The target is a DUF669 domain-containing protein from Faecalibacterium, possibly a single domain of it: MSELNYASALAALDGEFESASAQTGGSGVPAGRYNAILKEAKIVARTGGGIALSVSFIVTEGPYKGRYAFTSYGLSKNGLPFFKGFLQMIQLPLTKLSELEKALPLFPGHMCVIDVRPDRKNPQYTMTYVDRYLGMGNVADYLKPPAQPAAQDDLIPVDEPDDFPFN

The starting design is a 76-residue minibinder: SEVERVKRRISEIERLLDAETDPEKRARYFELLTQNLIELYYAVKEEYGDDADEDELDLLDKRADNYQAAYDYARE

Predicted structure:
């Protein structure tokens, strides 16, 4: 048994290591269904001048516990039925849309089952849907400590400049 | 076409993001994706006008919202 073979075996795993994500709060959960807790809702501007409610969830259990998933509800004539359906699901009482900004602090803590699915027309995109309400929880129980400090050197440095090839 | 060029650029950035583990570089990709999705939205409107697929435009809005949220969180 030669220790010289370790380099080859480790190199065979470089692709998987590079693709393994340390997901620190991005939209990096794979397609699937997850128990999650609502971390924050905020009003954001959209392309073309419209507005939306951006909702962030933290996965509460399983191999992706602590990772974030995001969804949004357009605050427009076409989007309001979906937004109202979401409010009814999580039992958040809002009778006038104009009161939404004052109601934002009521959103954290609602636990849900979320469904992360590839879009049928553009399967490289994932969309997050809220499928079922699970009740209230405590967001603090699911916040991760800050990401670990800079890791020791990797066996194979793969950093490149921030250049991105364009056509 | 401009639409196709921007779509290719977005796909490339998404592939790079999928492989990236450095939080600072990931945040840069979130920002670039947000900007390019906004660009794609307008390119689609410019090329197709009233014939633009409303479902596609809605998807672009939602994807941009999500990448913007990811970017905002990465800066905290």
């Amino acid at each position: 048994m030669s220790e010289l073979n370790y380099a080859s075996a480790l190199a065979a795993l470089d692709g998987e290591f590079e693709s393994a994500s340390a997901q620190t709060g991005g939209s990096g959960v794979p397609a699937g269904r997850y128990n999650a807790i609502l971390k924050e809702a905020k009003i954001v501007a959209r392309t073309g001048g419209g507005i939306a409610l951006s909702v962030s969830f933290i996965v509460t259990e399983g191999p992706y516990k602590g990772r974030y998933a995001f969804t949004s509800y357009g605050l427009s004539k076409n989007g309001l039925p979906f937004f109202k359906g979401f409010l009814q699901m999580i039992q958040l009482p809002l009778t006038k849309l104009s009161e939404l900004e004052k109601a934002l602090p009521l959103f954290p803590g609602h636990m849900c089952v979320i469904d992360v699915r590839p879009d049928r027309k553009n399967p490289q995109y994932t969309m997050t849907y809220v499928d079922r309400y699970l009740g209230m929880g405590n967001v603090a129980d699911y916040l991760k400590p800050p990401a670990q400090p800079a890791a020791q050197d990797d066996l194979i440095p793969v950093d490149e400049p921030d250049d991105f090839p364009f056509n | 076409s401009e639409v196709e060029r921007v779509k290719r650029r977005i796909s490339e950035i998404e592939r790079l993001l999928d492989a990236e583990t450095d939080p600072e570089k990931r945040a840069r990709y979130f920002e670039l994706l947000t900007q390019n999705l906004i660009e794609l939205y307008y390119a689609v409107k410019e090329e197709y006008g009233d014939d633009a697929d409303e479902d596609e435009l809605d998807l672009l809005d939602k994807r941009a919202d999500n990448y913007q949220a990811a970017y905002d969180y990465a800066r905290e």

The site lies on the target's strands and adjoining loops. It offers aromatic and nonpolar surface at Val44, Tyr68, Phe70, Tyr125 and Met127, and positive charge at Lys39, Lys42, Arg46 and Lys121. The binder meets it mainly with helix 3, helped by helix 2. All structures and outcomes here come from comparing computed models, not from measurements. Each design is built on, and judged against, the best so far, called the template.

The first design is R8V+E76D. Binder Arg8, in helix 1, has no stable target contact, and the terminal Glu76 grazes target Lys39. Computed binding is essentially unchanged, so the template stays. Neither new residue holds on to the target, suggesting that little is at stake in this setting.

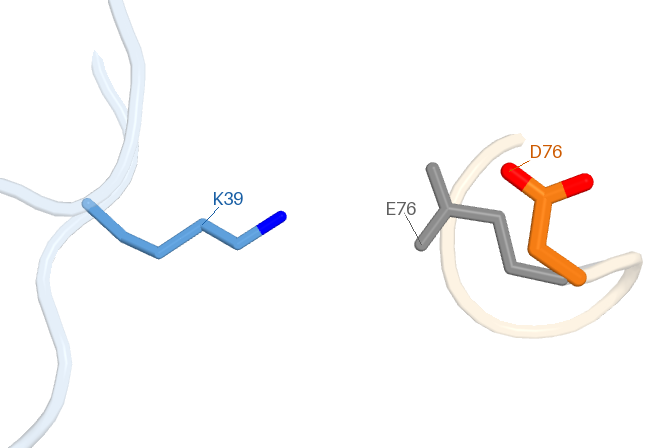
E76D beside target Lys39, with the old side chain gray, the new one orange and target residues blue. In every panel, a dashed line is a polar contact in that particular model; the text counts only contacts that most of the models share.

In I38T+L59E, binder Ile38 of helix 2 starts against target Thr47, and Leu59 of helix 3 against Asn122, Tyr125 and Met127. The predicted effect is neutral. Thr38 still meets Thr47, while Glu59 gives up the leucine's packing and sits near the like-charged target Asp119. The contacts do not explain why this is tolerated.

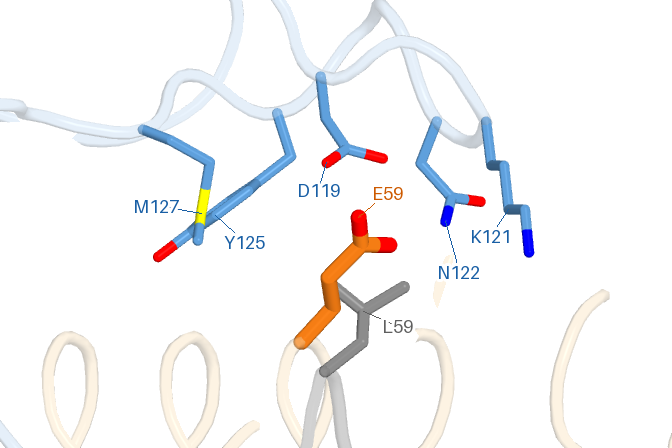
L59E among target Asp119, Asn122, Tyr125 and Met127.

Y42S removes a helix 2 ring that rests on target Thr47. Computed binding holds about level. Ser42 makes no lasting contact and binder Tyr41 also leaves Thr47, so this packing seems dispensable, or is offset by a new salt bridge from binder Asp61 to target Arg46.

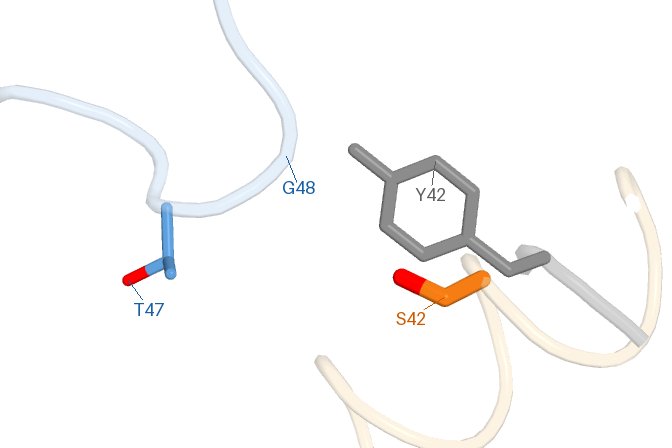
Y42S near target Thr47 and Gly48.

K25S+Y73I changes binder Lys25, a helix 2 residue clear of the target, and Tyr73, which lies on target Tyr68 from helix 3. The pair is computed to be favorable and becomes the template. Ile73 reaches target Lys39, Tyr68 and Phe70, and binder Glu76 gains a salt bridge to Lys39. Ser25 makes no contact, so a better fit of the compact isoleucine is the likely cause, though it is not tested alone.

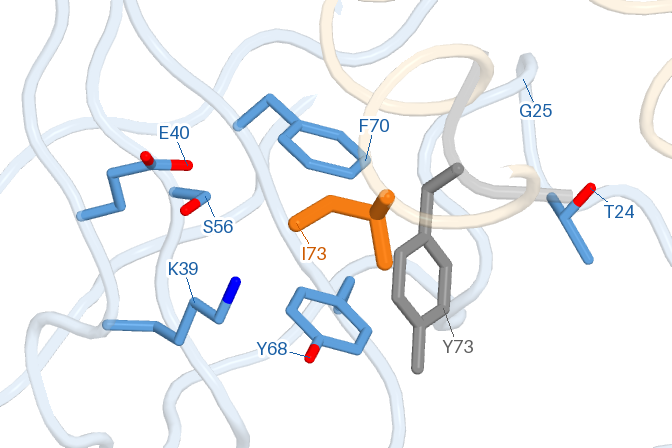
Y73I with target Lys39, Tyr68 and Phe70.

N66Y+I73Y replaces binder Asn66, which sits against target Phe70 from helix 3, and returns Ile73, on the same patch, to tyrosine. The result is a large predicted loss. No reliable bound arrangement emerges. Two added rings may crowd the patch, but their shares cannot be separated.

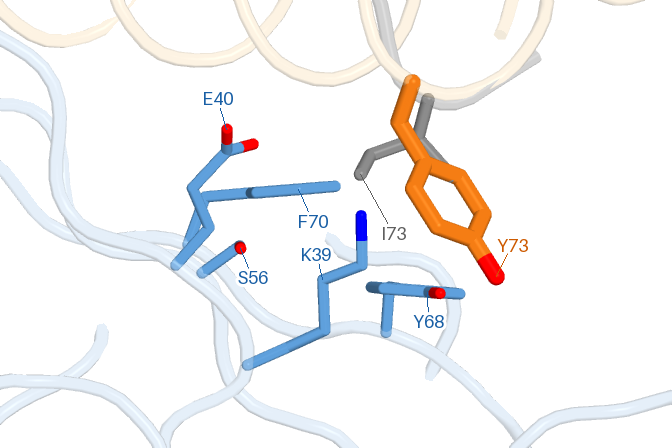
I73Y laid onto the template's pose, near target Lys39, Tyr68 and Phe70.

R63Q alters a helix 3 arginine that both hydrogen-bonds to target Tyr125 and leans on it. Computed binding goes down sharply, and the binder cannot be placed with confidence. This template may depend on the long arginine for its grip on Tyr125.

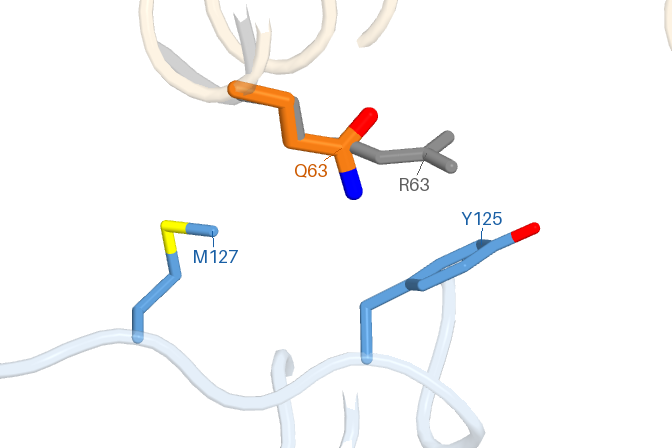
R63Q laid onto the template's pose, beside target Tyr125 and Met127.

I73W exchanges the binder isoleucine that touches target Lys39, Tyr68 and Phe70. This design is expected to be a much weaker binder. Trp73 reaches target Leu155 but loses Phe70, and the binder shifts, breaking the salt bridge from its Asp55 to target Lys121. Like tyrosine, tryptophan seems too bulky to settle against both target rings.

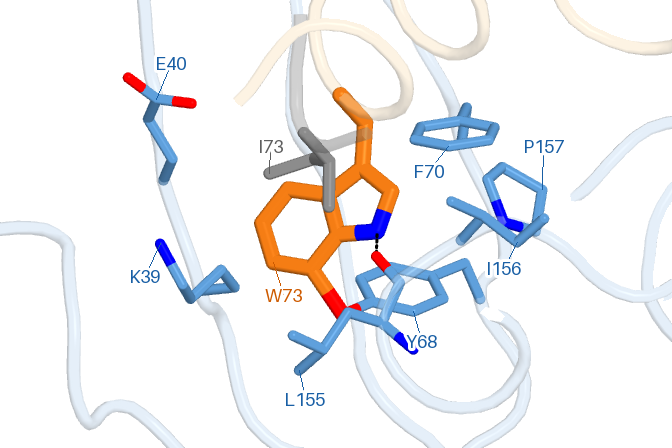
I73W with target Lys39, Tyr68, Phe70 and Leu155.

L37F+R63Q changes binder Leu37, in helix 2 and without a regular partner, along with Arg63 on target Tyr125. The combination is predicted to boost binding and is carried forward. Phe37 now lies against Tyr125, while Gln63 touches that ring and hydrogen-bonds to the backbone of target Thr126. Since R63Q alone is strongly unfavorable in the models, Phe37 makes the difference, probably by supplying another hold on Tyr125. A substitution's value can depend on its neighbors.

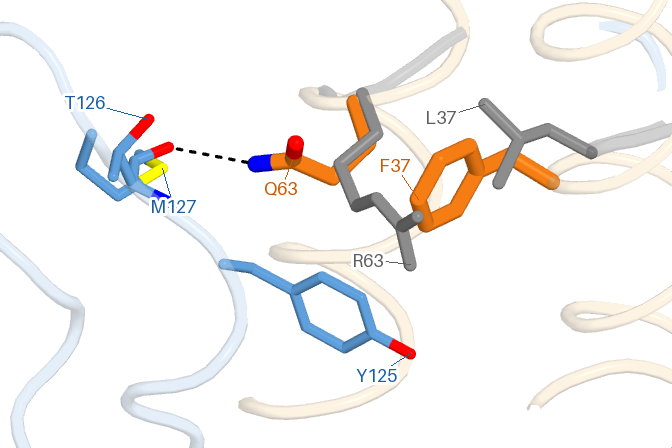
L37F+R63Q around target Tyr125, Thr126 and Met127.

In R26H+A70L, binder Arg26 of helix 2 only brushes target Gly26, while Ala70 of helix 3 sits on target Phe70. The pair is computed to be strongly unfavorable. His26 has no stable contact and Leu70 stays on the ring, but binder Asp65 loses its packing with target Arg46, and Glu76 its bridge to Lys39. Leucine may be too large here, although the histidine could also be responsible.

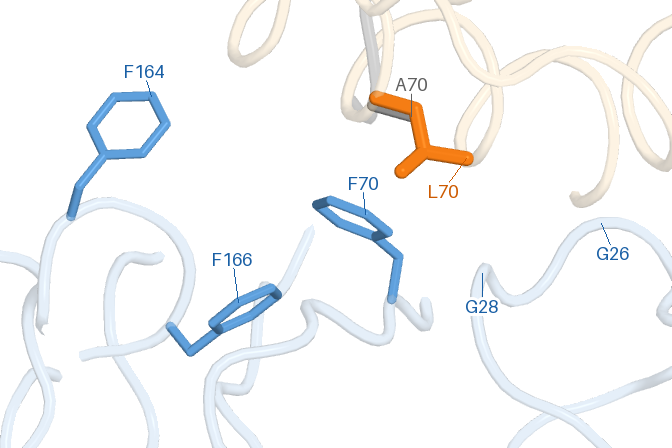
A70L near target Gly26, Phe70, Phe164 and Phe166.

L60I reshapes a helix 3 side chain at the fringe of target Tyr125. Predicted binding hardly moves, and the template keeps leucine. Ile60 and binder Glu56 both engage Tyr125, a reminder that added contacts need not bring a gain.

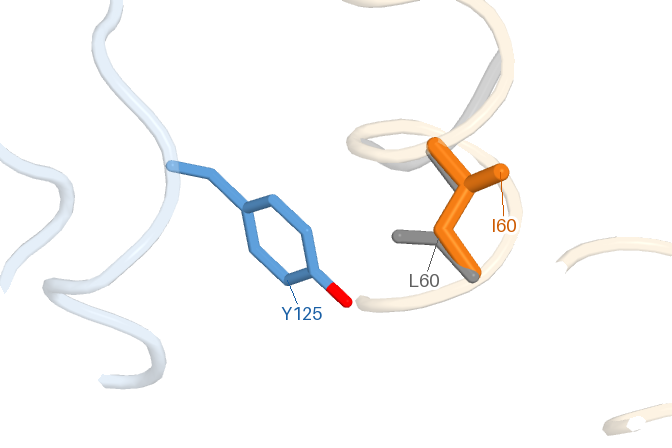
L60I beside target Tyr125.

D18A+F37Y involves binder Asp18, which skims target Ala22 and Thr24 to Gly26 from helix 1, and Phe37 on target Tyr125. The design is computed to be on a par with the template. Ala18 grazes target Gln23 and Tyr37 keeps the contact with Tyr125, suggesting that either ring can serve.

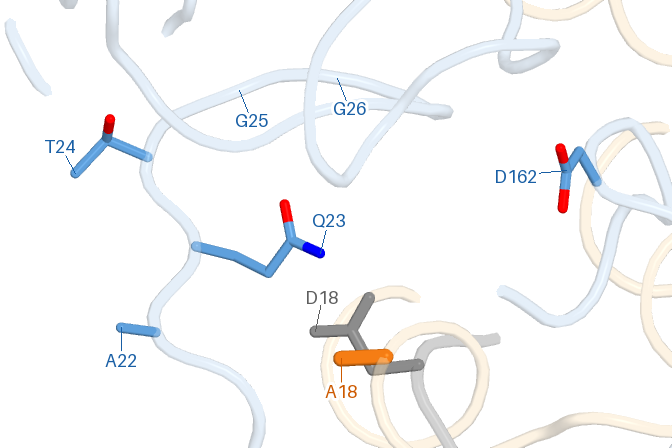
D18A near target Ala22 through Gly26.

A74R puts a long, positive side chain at a helix 3 position with no persistent target contact. It is predicted to diminish binding. Arg74 finds no partner either, but the binder shifts and its Asp65 stops packing against target Arg46. No direct contact accounts for the loss.

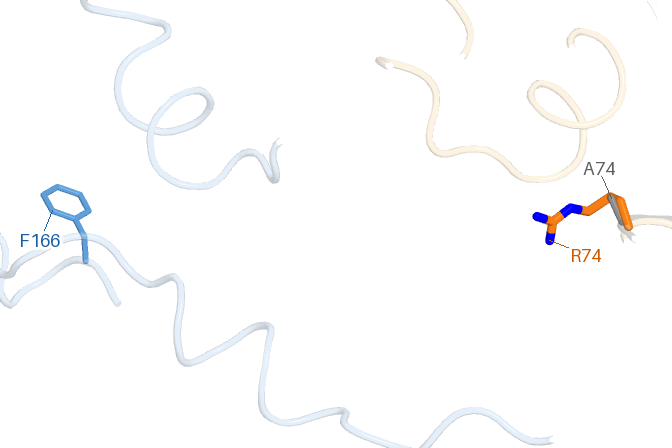
A74R with target Phe166.

Q63R+N66D changes two hydrogen-bonding binder residues: Gln63, on target Tyr125 and the Thr126 backbone, and Asn66, on target Phe70 and its backbone. Computed binding falls steeply. Arg63 keeps the backbone bond but trades Tyr125 for target Met127. Asp66 still touches Phe70 but loses its hydrogen bond, plausibly because aspartate lacks the amide donor. Either substitution could contribute.

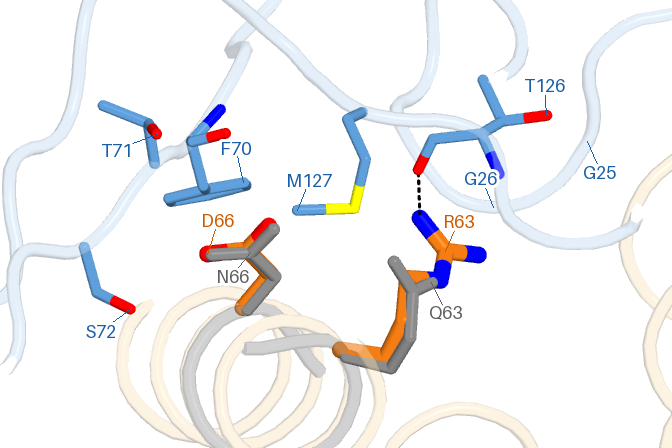
Q63R+N66D with target Phe70, Ser72, Thr126 and Met127.

D18Q lengthens and neutralizes the binder aspartate that lightly meets the target around Thr24. The outcome is a predicted loss. Gln18 only brushes target Ala22, and the shifted binder loses the bridge from its Glu76 to target Lys39. Alanine is tolerated here alongside F37Y, so lost charge alone is a doubtful explanation.

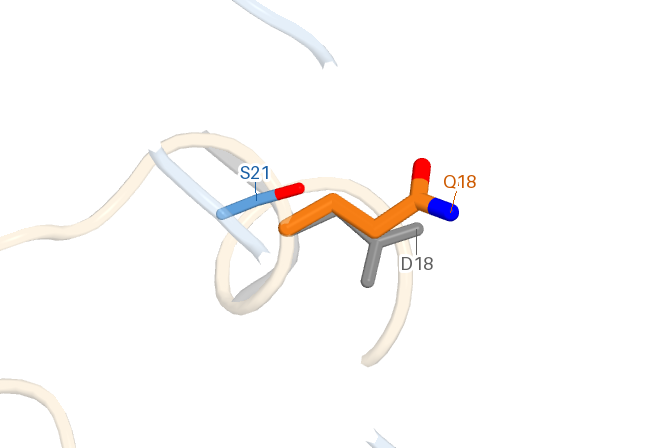
D18Q near target Ser21, with the old binder laid onto the new pose.

D18Q+L59F pairs that substitution with one at binder Leu59, nestled among target Asp119, Asn122, Tyr125 and Met127. The design is expected to be a weaker binder. Phe59 keeps the same partners, but binder Gln63 and Asn66 lose their bonds to the target backbone. D18Q is already unfavorable in the models, so the ring cannot be blamed, though it brings no rescue.

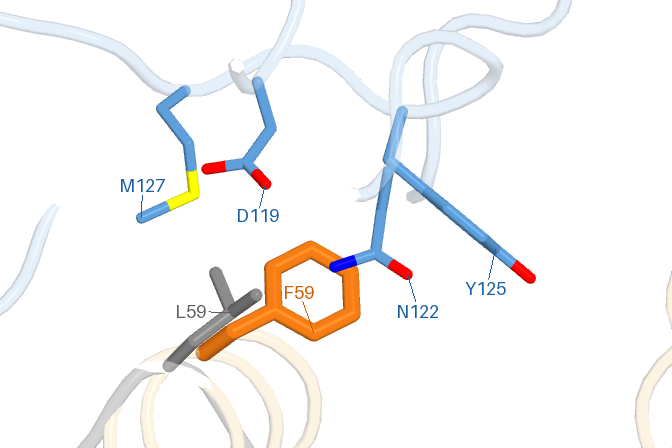
L59F among target Asp119, Asn122, Tyr125 and Met127.

D65I replaces a helix 3 aspartate that forms a salt bridge with target Arg46 and a hydrogen bond with Ser72. Computed binding goes up, and this design becomes the template. Ile65 rests on target Val44, while binder Asp58 and Asp61 pair with Arg46. The binder shifts, gaining contact between its Leu60 and target Tyr125 but losing the backbone bond from its Asn66. Covering nonpolar surface probably pays because other acids can satisfy the arginine.

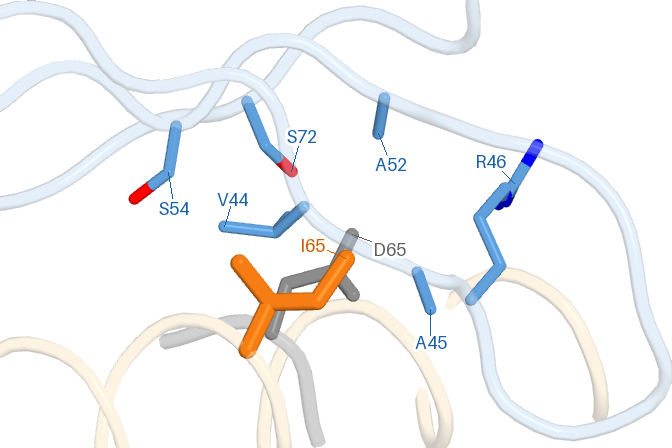
D65I with target Val44, Arg46 and Ser72.

The best design overall carries K25S+L37F+R63Q+D65I+Y73I and is predicted to bind far better than the start: SEVERVKRRISEIERLLDAETDPESRARYFELLTQNFIELYYAVKEEYGDDADEDELDLLDKQAINYQAAYDIARE

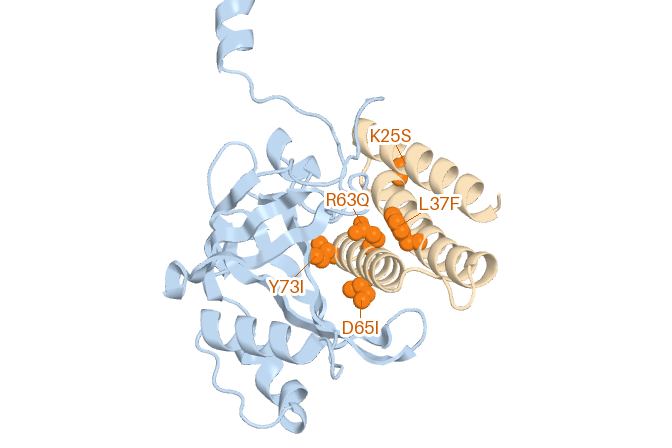
The final complex, with the target pale blue, the binder pale orange and side chains that differ from the start as orange spheres.

The predictions favor a binder whose helix 3 lays compact side chains on the target's strands: Ile65 on Val44, Ile73 on Tyr68 and Phe70, and Asn66, Ala69 and Ala70 around Phe70. At target Tyr125 they favor an aromatic residue at binder position 37, accompanied by aliphatic residues at 59 and 60. Gln63, bonded to the target backbone, suits the site when that aromatic support is present. Around this core, binder acids meet the target's positive charges: Asp53 and Asp55 at Lys121, Asp58 and Asp61 at Arg46, Asp72 at Lys42, and Glu76 at Lys39.

The models disfavor large rings at binder position 73, arginine at 74 and glutamine at 18. Tyrosine or aspartate at 66 and leucine at 70 also look risky, although each appears only alongside another substitution.